# A nanobody interface with a YqcC family protein

The target is a YqcC family protein from Gammaproteobacteria, or possibly one domain of it: MRRGVRLGELLLDLEAALRKAALWESQPPDPQALASTEPFCIDTLDFCQWLQFVFLPRMHEILDAGLPLPDKCAIAEMAEVHFAAVATSCDSVMQVLRRIDAVVAEKPGFPVRR

The starting binder is a nanobody (VHH) of 121 residues: QVQLVESGGGLVQAGDSLRLSCAASGLTGSIDAMGWFRQAPGREREFVASILFFNGGTYGTDSVKGRFAISRDNAKNTMYLQMNSLKPEDTAVYYCAAWLGLDVDSEPDYWGQGTQVTVSS

The two are predicted to dock like this:
């Protein structure tokens, strides 16, 4: 509830950080690139394209449909690996991703089925 | 269209660890999440843990929290359940499951055949 609202605000902050860093693209990738079966679409997208065209839409889908948030996720850890492999520093993006991970971890997961 | 095959079950003593594996094959490109359920004799099948593919987010039931960890091999369509500090009440048939969507509260779309885990005191 409040966690979902705060997460929605952080998703907007992530978009703003990507735009400010000139990492936001005006044209989407080819639909086949978005349908990659590899983790993070690593074979077809760079990490910031993945954030813009996969992560953000899928997180908005979860929030808009009222689906349960996971108990934890580690997007910032994944981002650190990717940004270490490139020469570009994206401190503002990393800070928002760390806050997203923190908000996700604040509440228990969805109810247990018996 | 999708086949799920569990492995790694067996007989162990209380306090031991086991790692279960689930290999997915077939038309796996549409899988958005995978997870584990278990069914003890005379009980209904219960949710254990699940993982979302796109962000690695995990869900887990309270009774196994801190003892079991779900993970995925990023290079393979294989999911794992690391079970530590096993207790006799963890004895069950463990089933791998897969969803073709992000709603892991819904009924899974695919099920494995199950692997037996028996924990003796």
């Amino acid at each position: 509830m409040r966690r979902g609202v705060r997460l929605g605000e952080l998703l907007l902050d992530l978009e703003a950080a990507l735009r400010k860093a000139a990492l936001w693209e005006s044209q989407p990738p080819d639909p086949q690139a978005l349908a990659s079966t590899e983790p993070f679409c690593i074979d077809t997208l760079d990490f910031c394209q993945w954030l813009q065209f996969v992560f953000l839409p899928r997180m908005h889908e979860i929030l808009d449909a009222g689906l349960p948030l996971p108990d934890k996720c580690a997007i910032a850890e994944m981002a650190e690996v990717h940004f270490a492999a490139v020469a570009t520093s994206c401190d503002s993006v990393m800070q928002v991703l760390r806050r997203i991970d923190a908000v996700v971890a604040e509440k228990p997961g969805f109810p247990v089925r018996r | 269209q999708v086949q799920l095959v569990e492995s790694g079950g067996g007989l162990v003593q209380a306090g031991d660890s086991l790692r279960l594996s689930c290999a997915a094959s077939g038309l796996t490109g549409s899988i958005d999440a995978m997870g584990w359920f278990r069914q003890a004799p005379g009980r209904e099948r219960e949710f254990v843990a699940s993982i979302l593919f796109f962000n690695g987010g995990t869900y887990g039931t309270d009774s196994v929290k801190g003892r079991f960890a779900i993970s995925r091999d990023n290079a393979k369509n294989t999911m794992y359940l690391q079970m530590n500090s096993l207790k006799p009440e963890d004895t069950a048939v463990y089933y791998c499951a897969a969803w073709l969507g992000l709603d892991v509260d819904s009924e899974p779309d695919y099920w494995g055949q199950g692997t037996q885990v028996t924990v003796s005191s």

Residues are numbered sequentially along each chain, not by an antibody scheme. All structures and effects on binding described here are computed predictions, not laboratory measurements.

The site includes a target helix bearing W50, V54, F55, R58, M59, E61 and I62, with I75 nearby. On its flanks are the stretch from A35 to F40 and a loop from L67 to C73. At the start, the binder's CDR2 lies against the helix and the latter loop, CDR3 covers the region from R58 to P68, and D32 of CDR1 forms a salt bridge with target R58.

Each step makes one or more swaps in the working design, the best so far. Swaps always name binder residues. Both chains can have an F55, so its owner is specified.

## CDR2 and the helix face

Step 1 is F54→G/L102→N, in CDR2 and CDR3. Relative to the working design, this variant is predicted to bind far worse. Binder F54 ordinarily rests against target F55, R58, M59 and I62, and L102 against R58, E61 and I62. The variant cannot be placed reliably on the target. Removing both hydrophobic side chains plausibly leaves too little to hold the helix, although their shares cannot be separated. Neither swap is kept.

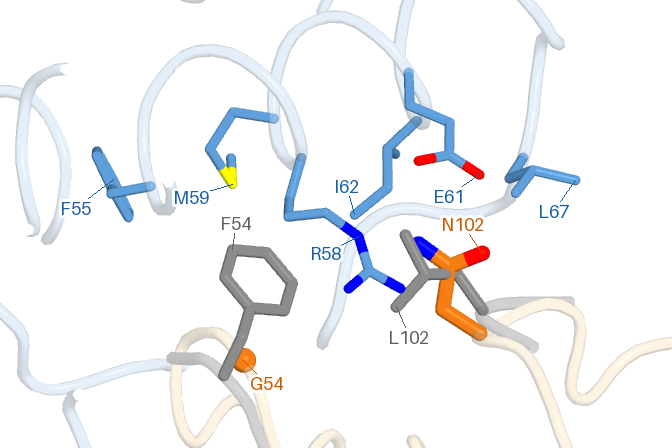
F54→G/L102→N is laid onto the earlier pose near target F55, R58, M59, E61 and I62, with old side chains gray, new ones orange and target residues blue. Only one of the repeated predictions is pictured each time, with dashes for its possible hydrogen bonds; only those that persist from model to model count as bonds in the text.

Step 2 introduces N55→F/G56→L in CDR2. The change greatly boosts predicted binding. Binder N55 meets only target F55 and I75, whereas phenylalanine also reaches F40, W50, M59 and C73. G56 merely grazes target K72 and C73, while leucine settles against P39 and F40. These surfaces are largely nonpolar, so covering them with hydrophobic side chains is a likely source of the gain. The credit belongs to the pair, and both enter the working design.

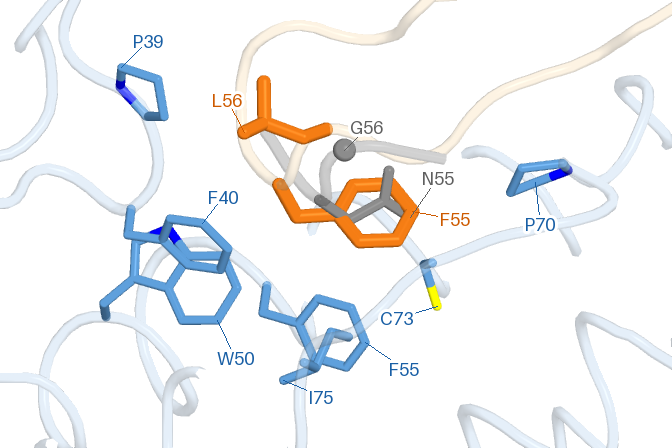
N55→F/G56→L is shown with target P39, F40, W50, F55, C73 and I75.

Step 3 makes F55→I/L100→K, in CDR2 and CDR3. Following these swaps, the target is expected to be bound less well. Isoleucine retains target W50, F55 and I75 but loses F40, M59 and C73. Position 100 has no persistent target contact with either side chain. Poorer filling of the pocket around binder position 55 is the visible explanation, though the lysine could act indirectly. The working design stands.

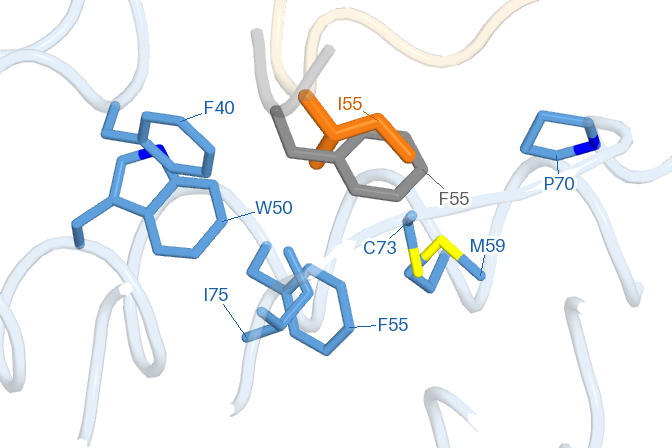
F55→I is shown among target F40, W50, F55, M59, C73 and I75.

Step 4 tests F54→H alone in CDR2. The variant is predicted to bind far worse than the working design. Binder F54 now lies against target F55 and R58, and its backbone hydrogen-bonds to that of F40. Histidine trades these contacts for packing on target V54 and a hydrogen bond to the S36 backbone, while framework R72 gains one to the T37 backbone. New polar contacts apparently cannot replace the larger, more hydrophobic ring. F54 stays.

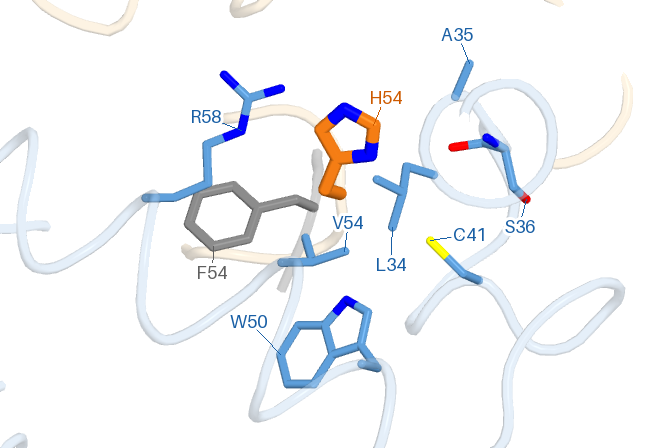
F54→H is shown near target S36, W50, V54 and R58.

Step 5 swaps F54→S/L56→W into CDR2, which severely impairs predicted binding. Serine hydrogen-bonds to target R58 and, through its backbone, to W50, but loses the F40 backbone bond and the packing on target F55. Tryptophan keeps leucine's contact with P39 but not F40. Binder F55 gains target I62. Either swap could be costly, although the result again suggests that hydrogen bonds are poor compensation for F54. Both are discarded.

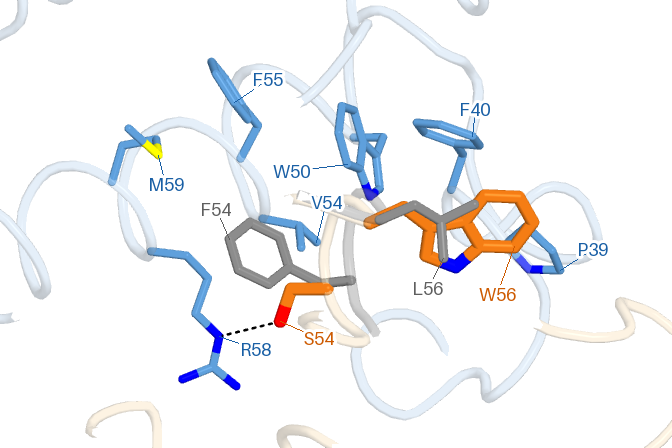
F54→S/L56→W is shown with target P39, F40, W50, F55 and R58.

## The rim around T37 and R58

Step 6 is F53→Q in CDR2. With this swap, the target is predicted to be bound better. The phenylalanine only brushes target P39, whereas glutamine donates a hydrogen bond to the T37 backbone. A ring that covers little target surface probably contributes little, and a flexible amide seems better suited to this loop's backbone. Q53 is carried forward.

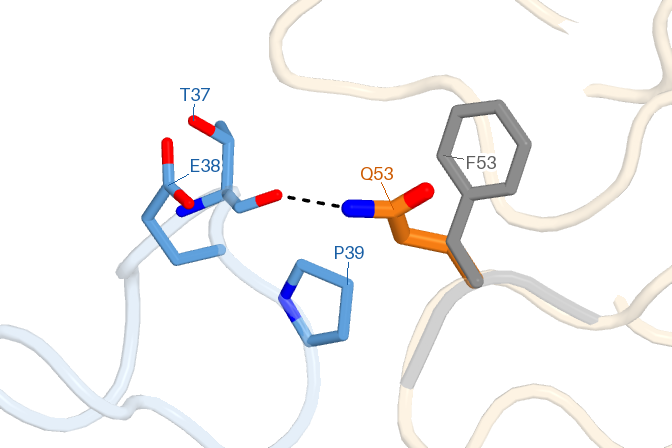
F53→Q is shown beside target T37, E38 and P39.

Step 7 combines D32→S/L102→N, in CDR1 and CDR3. Against the working design, predicted binding is far weaker. Serine cannot reproduce D32's salt bridge and scarcely reaches target R58. Asparagine retains I62 but gives up leucine's packing on R58 and E61. An arginine offers both a charged tip and a hydrocarbon stem, and this pair plausibly weakens the hold on each. Neither effect is isolated, and neither swap is kept.

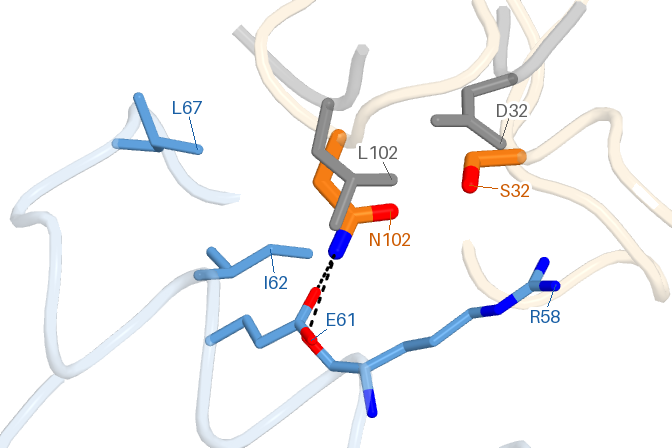
D32→S/L102→N is shown with target R58, E61 and I62.

## The hydrophobic pocket and the surrounding loops

Step 8 introduces F55→Y/D103→N, in CDR2 and CDR3, and predicted binding falls sharply. Tyrosine preserves much of the phenylalanine's packing but loses target P70 and I75. Position 103 lies against target L67 before and after. The added hydroxyl may be hard to accommodate in a nonpolar pocket, but the loss of aspartate's charge could also matter. The working design is unchanged.

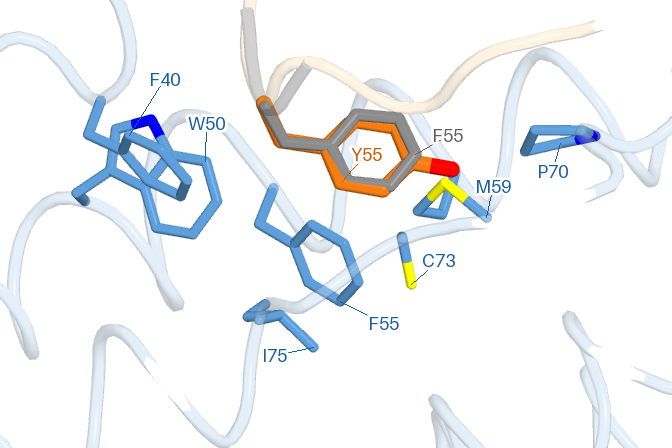
F55→Y is shown among target F40, W50, F55, M59, P70 and I75.

Step 9 makes W99→R in CDR3. Afterward, the target is expected to be bound far less well. W99 has no lasting contact with the target, yet the arginine variant yields no dependable binding arrangement. Direct contacts do not explain this. The tryptophan may support the binder's own loop structure, and it is retained.

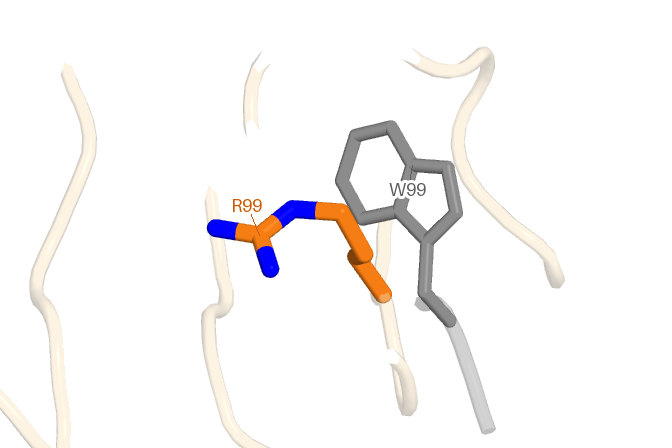
W99→R is shown with no target residue close enough to be drawn.

Step 10 is G29→A/F55→L, in CDR1 and CDR2. This variant is predicted to bind worse than the working design. Glycine grazes target T37, and alanine grazes A35 as well. Leucine keeps target W50, F55, C73 and I75 but loses F40, M59 and P70, while binder F54 also loses M59. Like isoleucine, leucine seems unable to span the pocket, though alanine may share the cost. Both swaps are dropped.

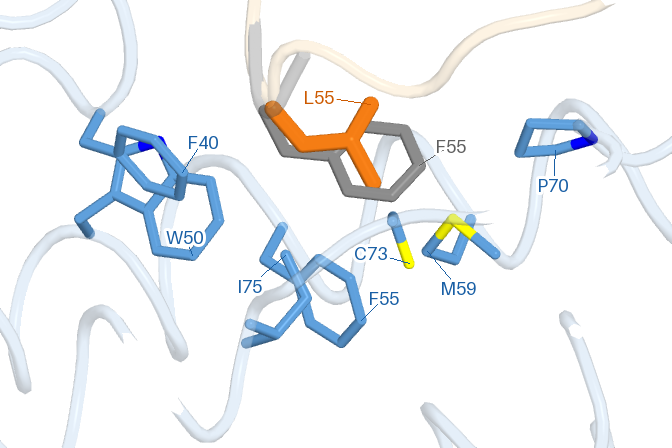
F55→L is shown among target F40, W50, F55, M59, P70 and C73.

Step 11 swaps F54→I/L56→Y into CDR2, greatly weakening predicted binding. Isoleucine keeps only target R58, losing F55, M59, I62 and the backbone bond to F40. Tyrosine merely skims target P39, F40 and K72, where leucine sits against P39 and F40. Binder F55 loses F40 too. Hydrophobicity alone appears insufficient here, and shape probably matters for the whole turn. The pair is set aside.

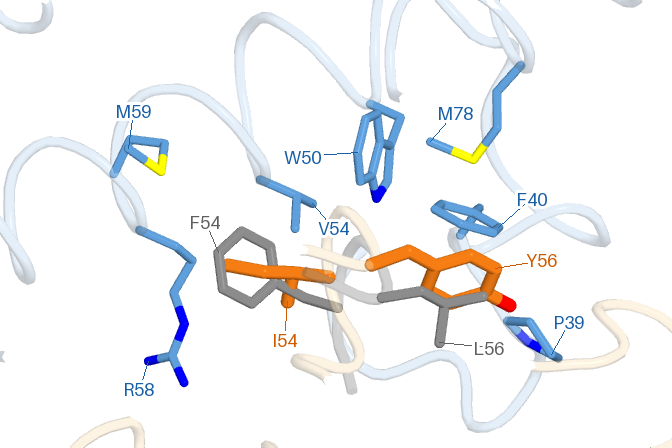
F54→I/L56→Y is shown with target P39, F40, R58 and M59.

## CDR1 and CDR3 at the edges

Step 12 tests G29→S alone in CDR1. Following the swap, the target is predicted to be bound less well. Both residues make only glancing contact with target T37, so the contacts offer no explanation. The working design keeps G29.

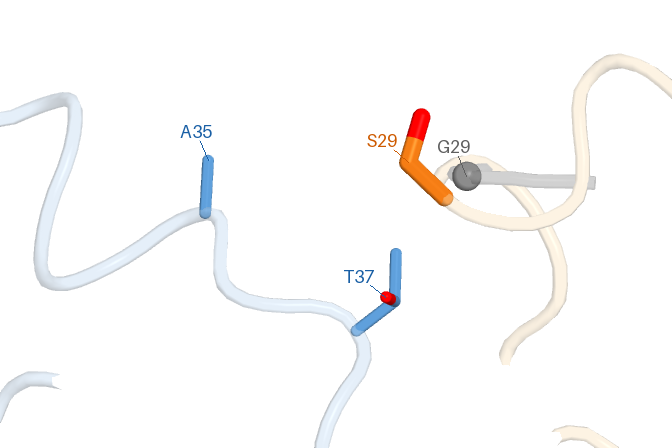
G29→S is shown near target A35 and T37.

Step 13 is D103→I in CDR3. Relative to the working design, the variant is expected to bind far worse. Both side chains lie against target L67, and binder F54 loses its contact with I62. A hydrophobic residue might seem a natural partner for leucine, yet it gains no new contact. Aspartate may help shape CDR3 or favor a partly exposed position, but the contacts leave the size of the loss unexplained. D103 stays.

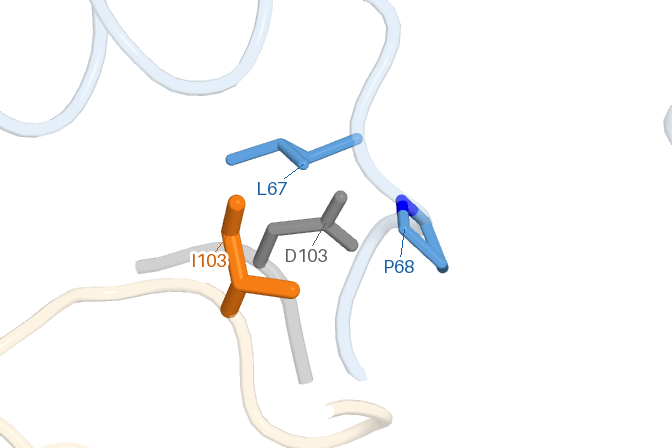
D103→I is shown beside target L67 and P68.

Step 14 introduces G29→S/V104→P, in CDR1 and CDR3. The change improves predicted binding. Serine now rests on target A35, and proline packs against P68, which valine hardly reaches. Framework R72 gains a hydrogen bond to the target's T37 backbone, while binder F54 loses I62 and D105 loses P68. Since G29→S alone is unfavorable, the comparison points to proline, at least in the presence of S29. Its ring may both stiffen CDR3 and fit against P68. Both swaps are carried forward.

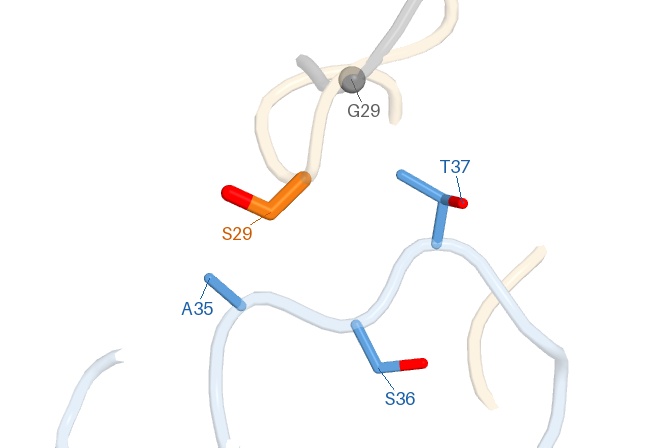
G29→S is shown with target A35, S36 and T37.

Step 15 makes L56→G/D103→V, in CDR2 and CDR3. With these swaps, predicted binding to the target is far poorer. L56 ordinarily covers target P39 and F40, and D103 meets L67, but the variant has no reliable placement. Glycine removes a packing side chain, and valine resembles the unfavorable isoleucine at 103, so both may contribute. Neither is kept.

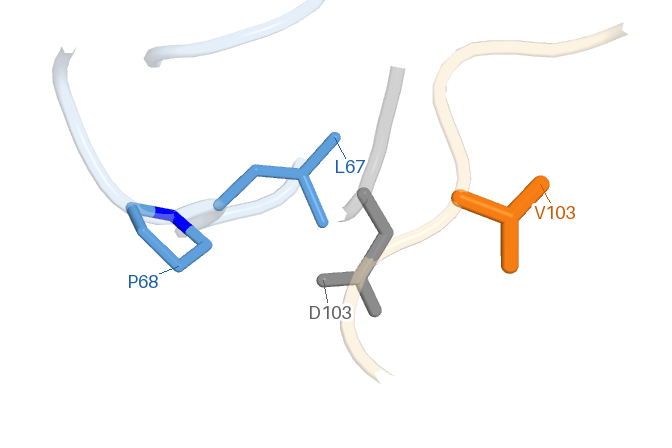
D103→V is laid onto the earlier pose beside target L67 and P68.

## Position 55 and the aromatic cluster

Step 16 tests F55→V alone in CDR2. The variant is predicted to bind far worse than the working design. Valine retains target W50, F55 and C73 but loses F40, M59, P70 and I75. Binder L52 picks up P70, while framework K65 loses a salt bridge to target D71. This single swap isolates the value of phenylalanine, and suggests that a small branched side chain leaves the pocket underfilled. Binder F55 stays.

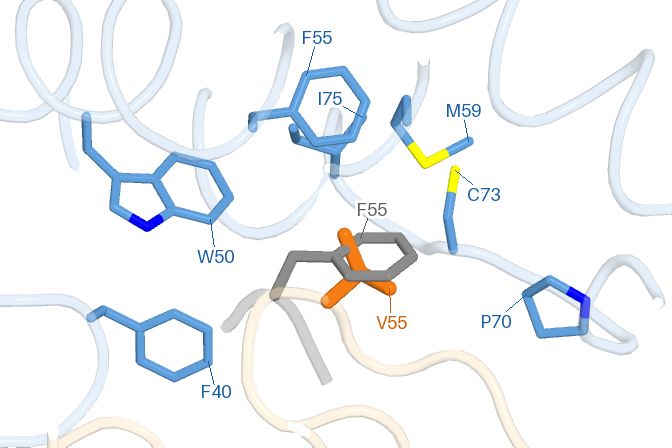
F55→V is shown among target F40, W50, F55, M59, P70 and I75.

Step 17 swaps in L27→V/F55→Y, in CDR1 and CDR2, and severely impairs predicted binding. Position 27 loses its faint contact with target T37, and the binder shifts. Tyrosine leaves the pocket to lie on target P39 and F40, while L56 moves onto target W50 and F55. Binder F54 gains C41 but loses target F55 and the F40 backbone bond, and S29 loses A35. As in step 8, a poorly tolerated hydroxyl is plausible, but it is not tested alone. The pair is discarded.

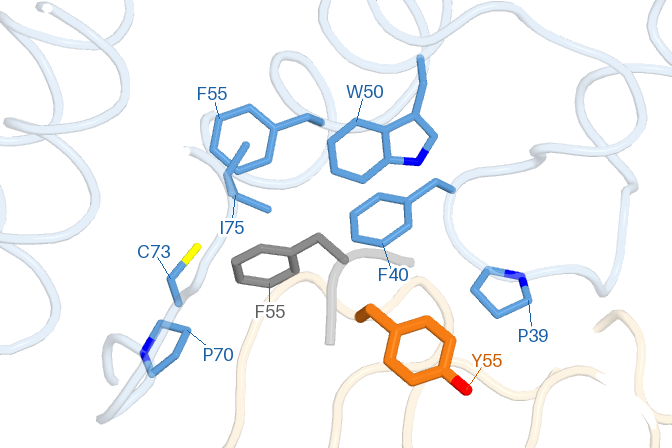
F55→Y is shown with target P39, F40, W50 and F55.

## The assembled interface

The best design overall comes from step 14 and carries G29→S/F53→Q/N55→F/G56→L/V104→P. It is predicted to bind far better than the start, and its interface is modelled with confidence.

Its sequence is: QVQLVESGGGLVQAGDSLRLSCAASGLTSSIDAMGWFRQAPGREREFVASILQFFLGTYGTDSVKGRFAISRDNAKNTMYLQMNSLKPEDTAVYYCAAWLGLDPDSEPDYWGQGTQVTVSS

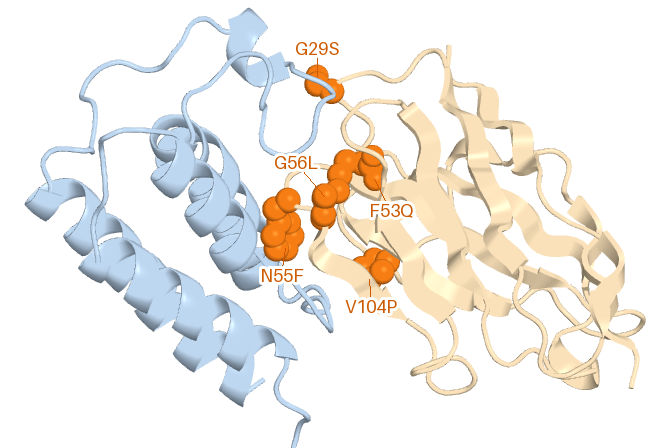
The whole final complex shows the target in pale blue and the binder in pale orange, with side chains that differ from the start as orange spheres.

## What the target asks of a binder

The predictions favor a hydrophobic CDR2 turn with a closely matched shape. Binder F55 spans the pocket formed by target F40, W50, F55, M59, P70, C73 and I75. Binder F54 covers target V54, F55, R58 and M59 and bonds to the F40 backbone, while L56 lies on P39 and F40. Every variant replacing these phenylalanines or this leucine fares worse, although L56 is only changed in combination.

Around this core, the predictions favor keeping the acidic D32 and hydrophobic L102 against target R58, on evidence from paired swaps. They also favor D103 beside target L67 and proline at 104 against P68. Glutamine is preferred to phenylalanine at 53, though its bond to T37 is not among the final model's main contacts. Binder T58, Y59 and G60 hydrogen-bond along the target's P68 to K72 segment, and framework K65 and R72 engage D71 and T37, but these positions are not varied.

The predictions argue against smaller or more polar side chains at 54 and 55, branched hydrophobic residues at 103, and arginine in place of W99, even though that tryptophan has no steady hold on the target. S29 is supported only in the company of P104.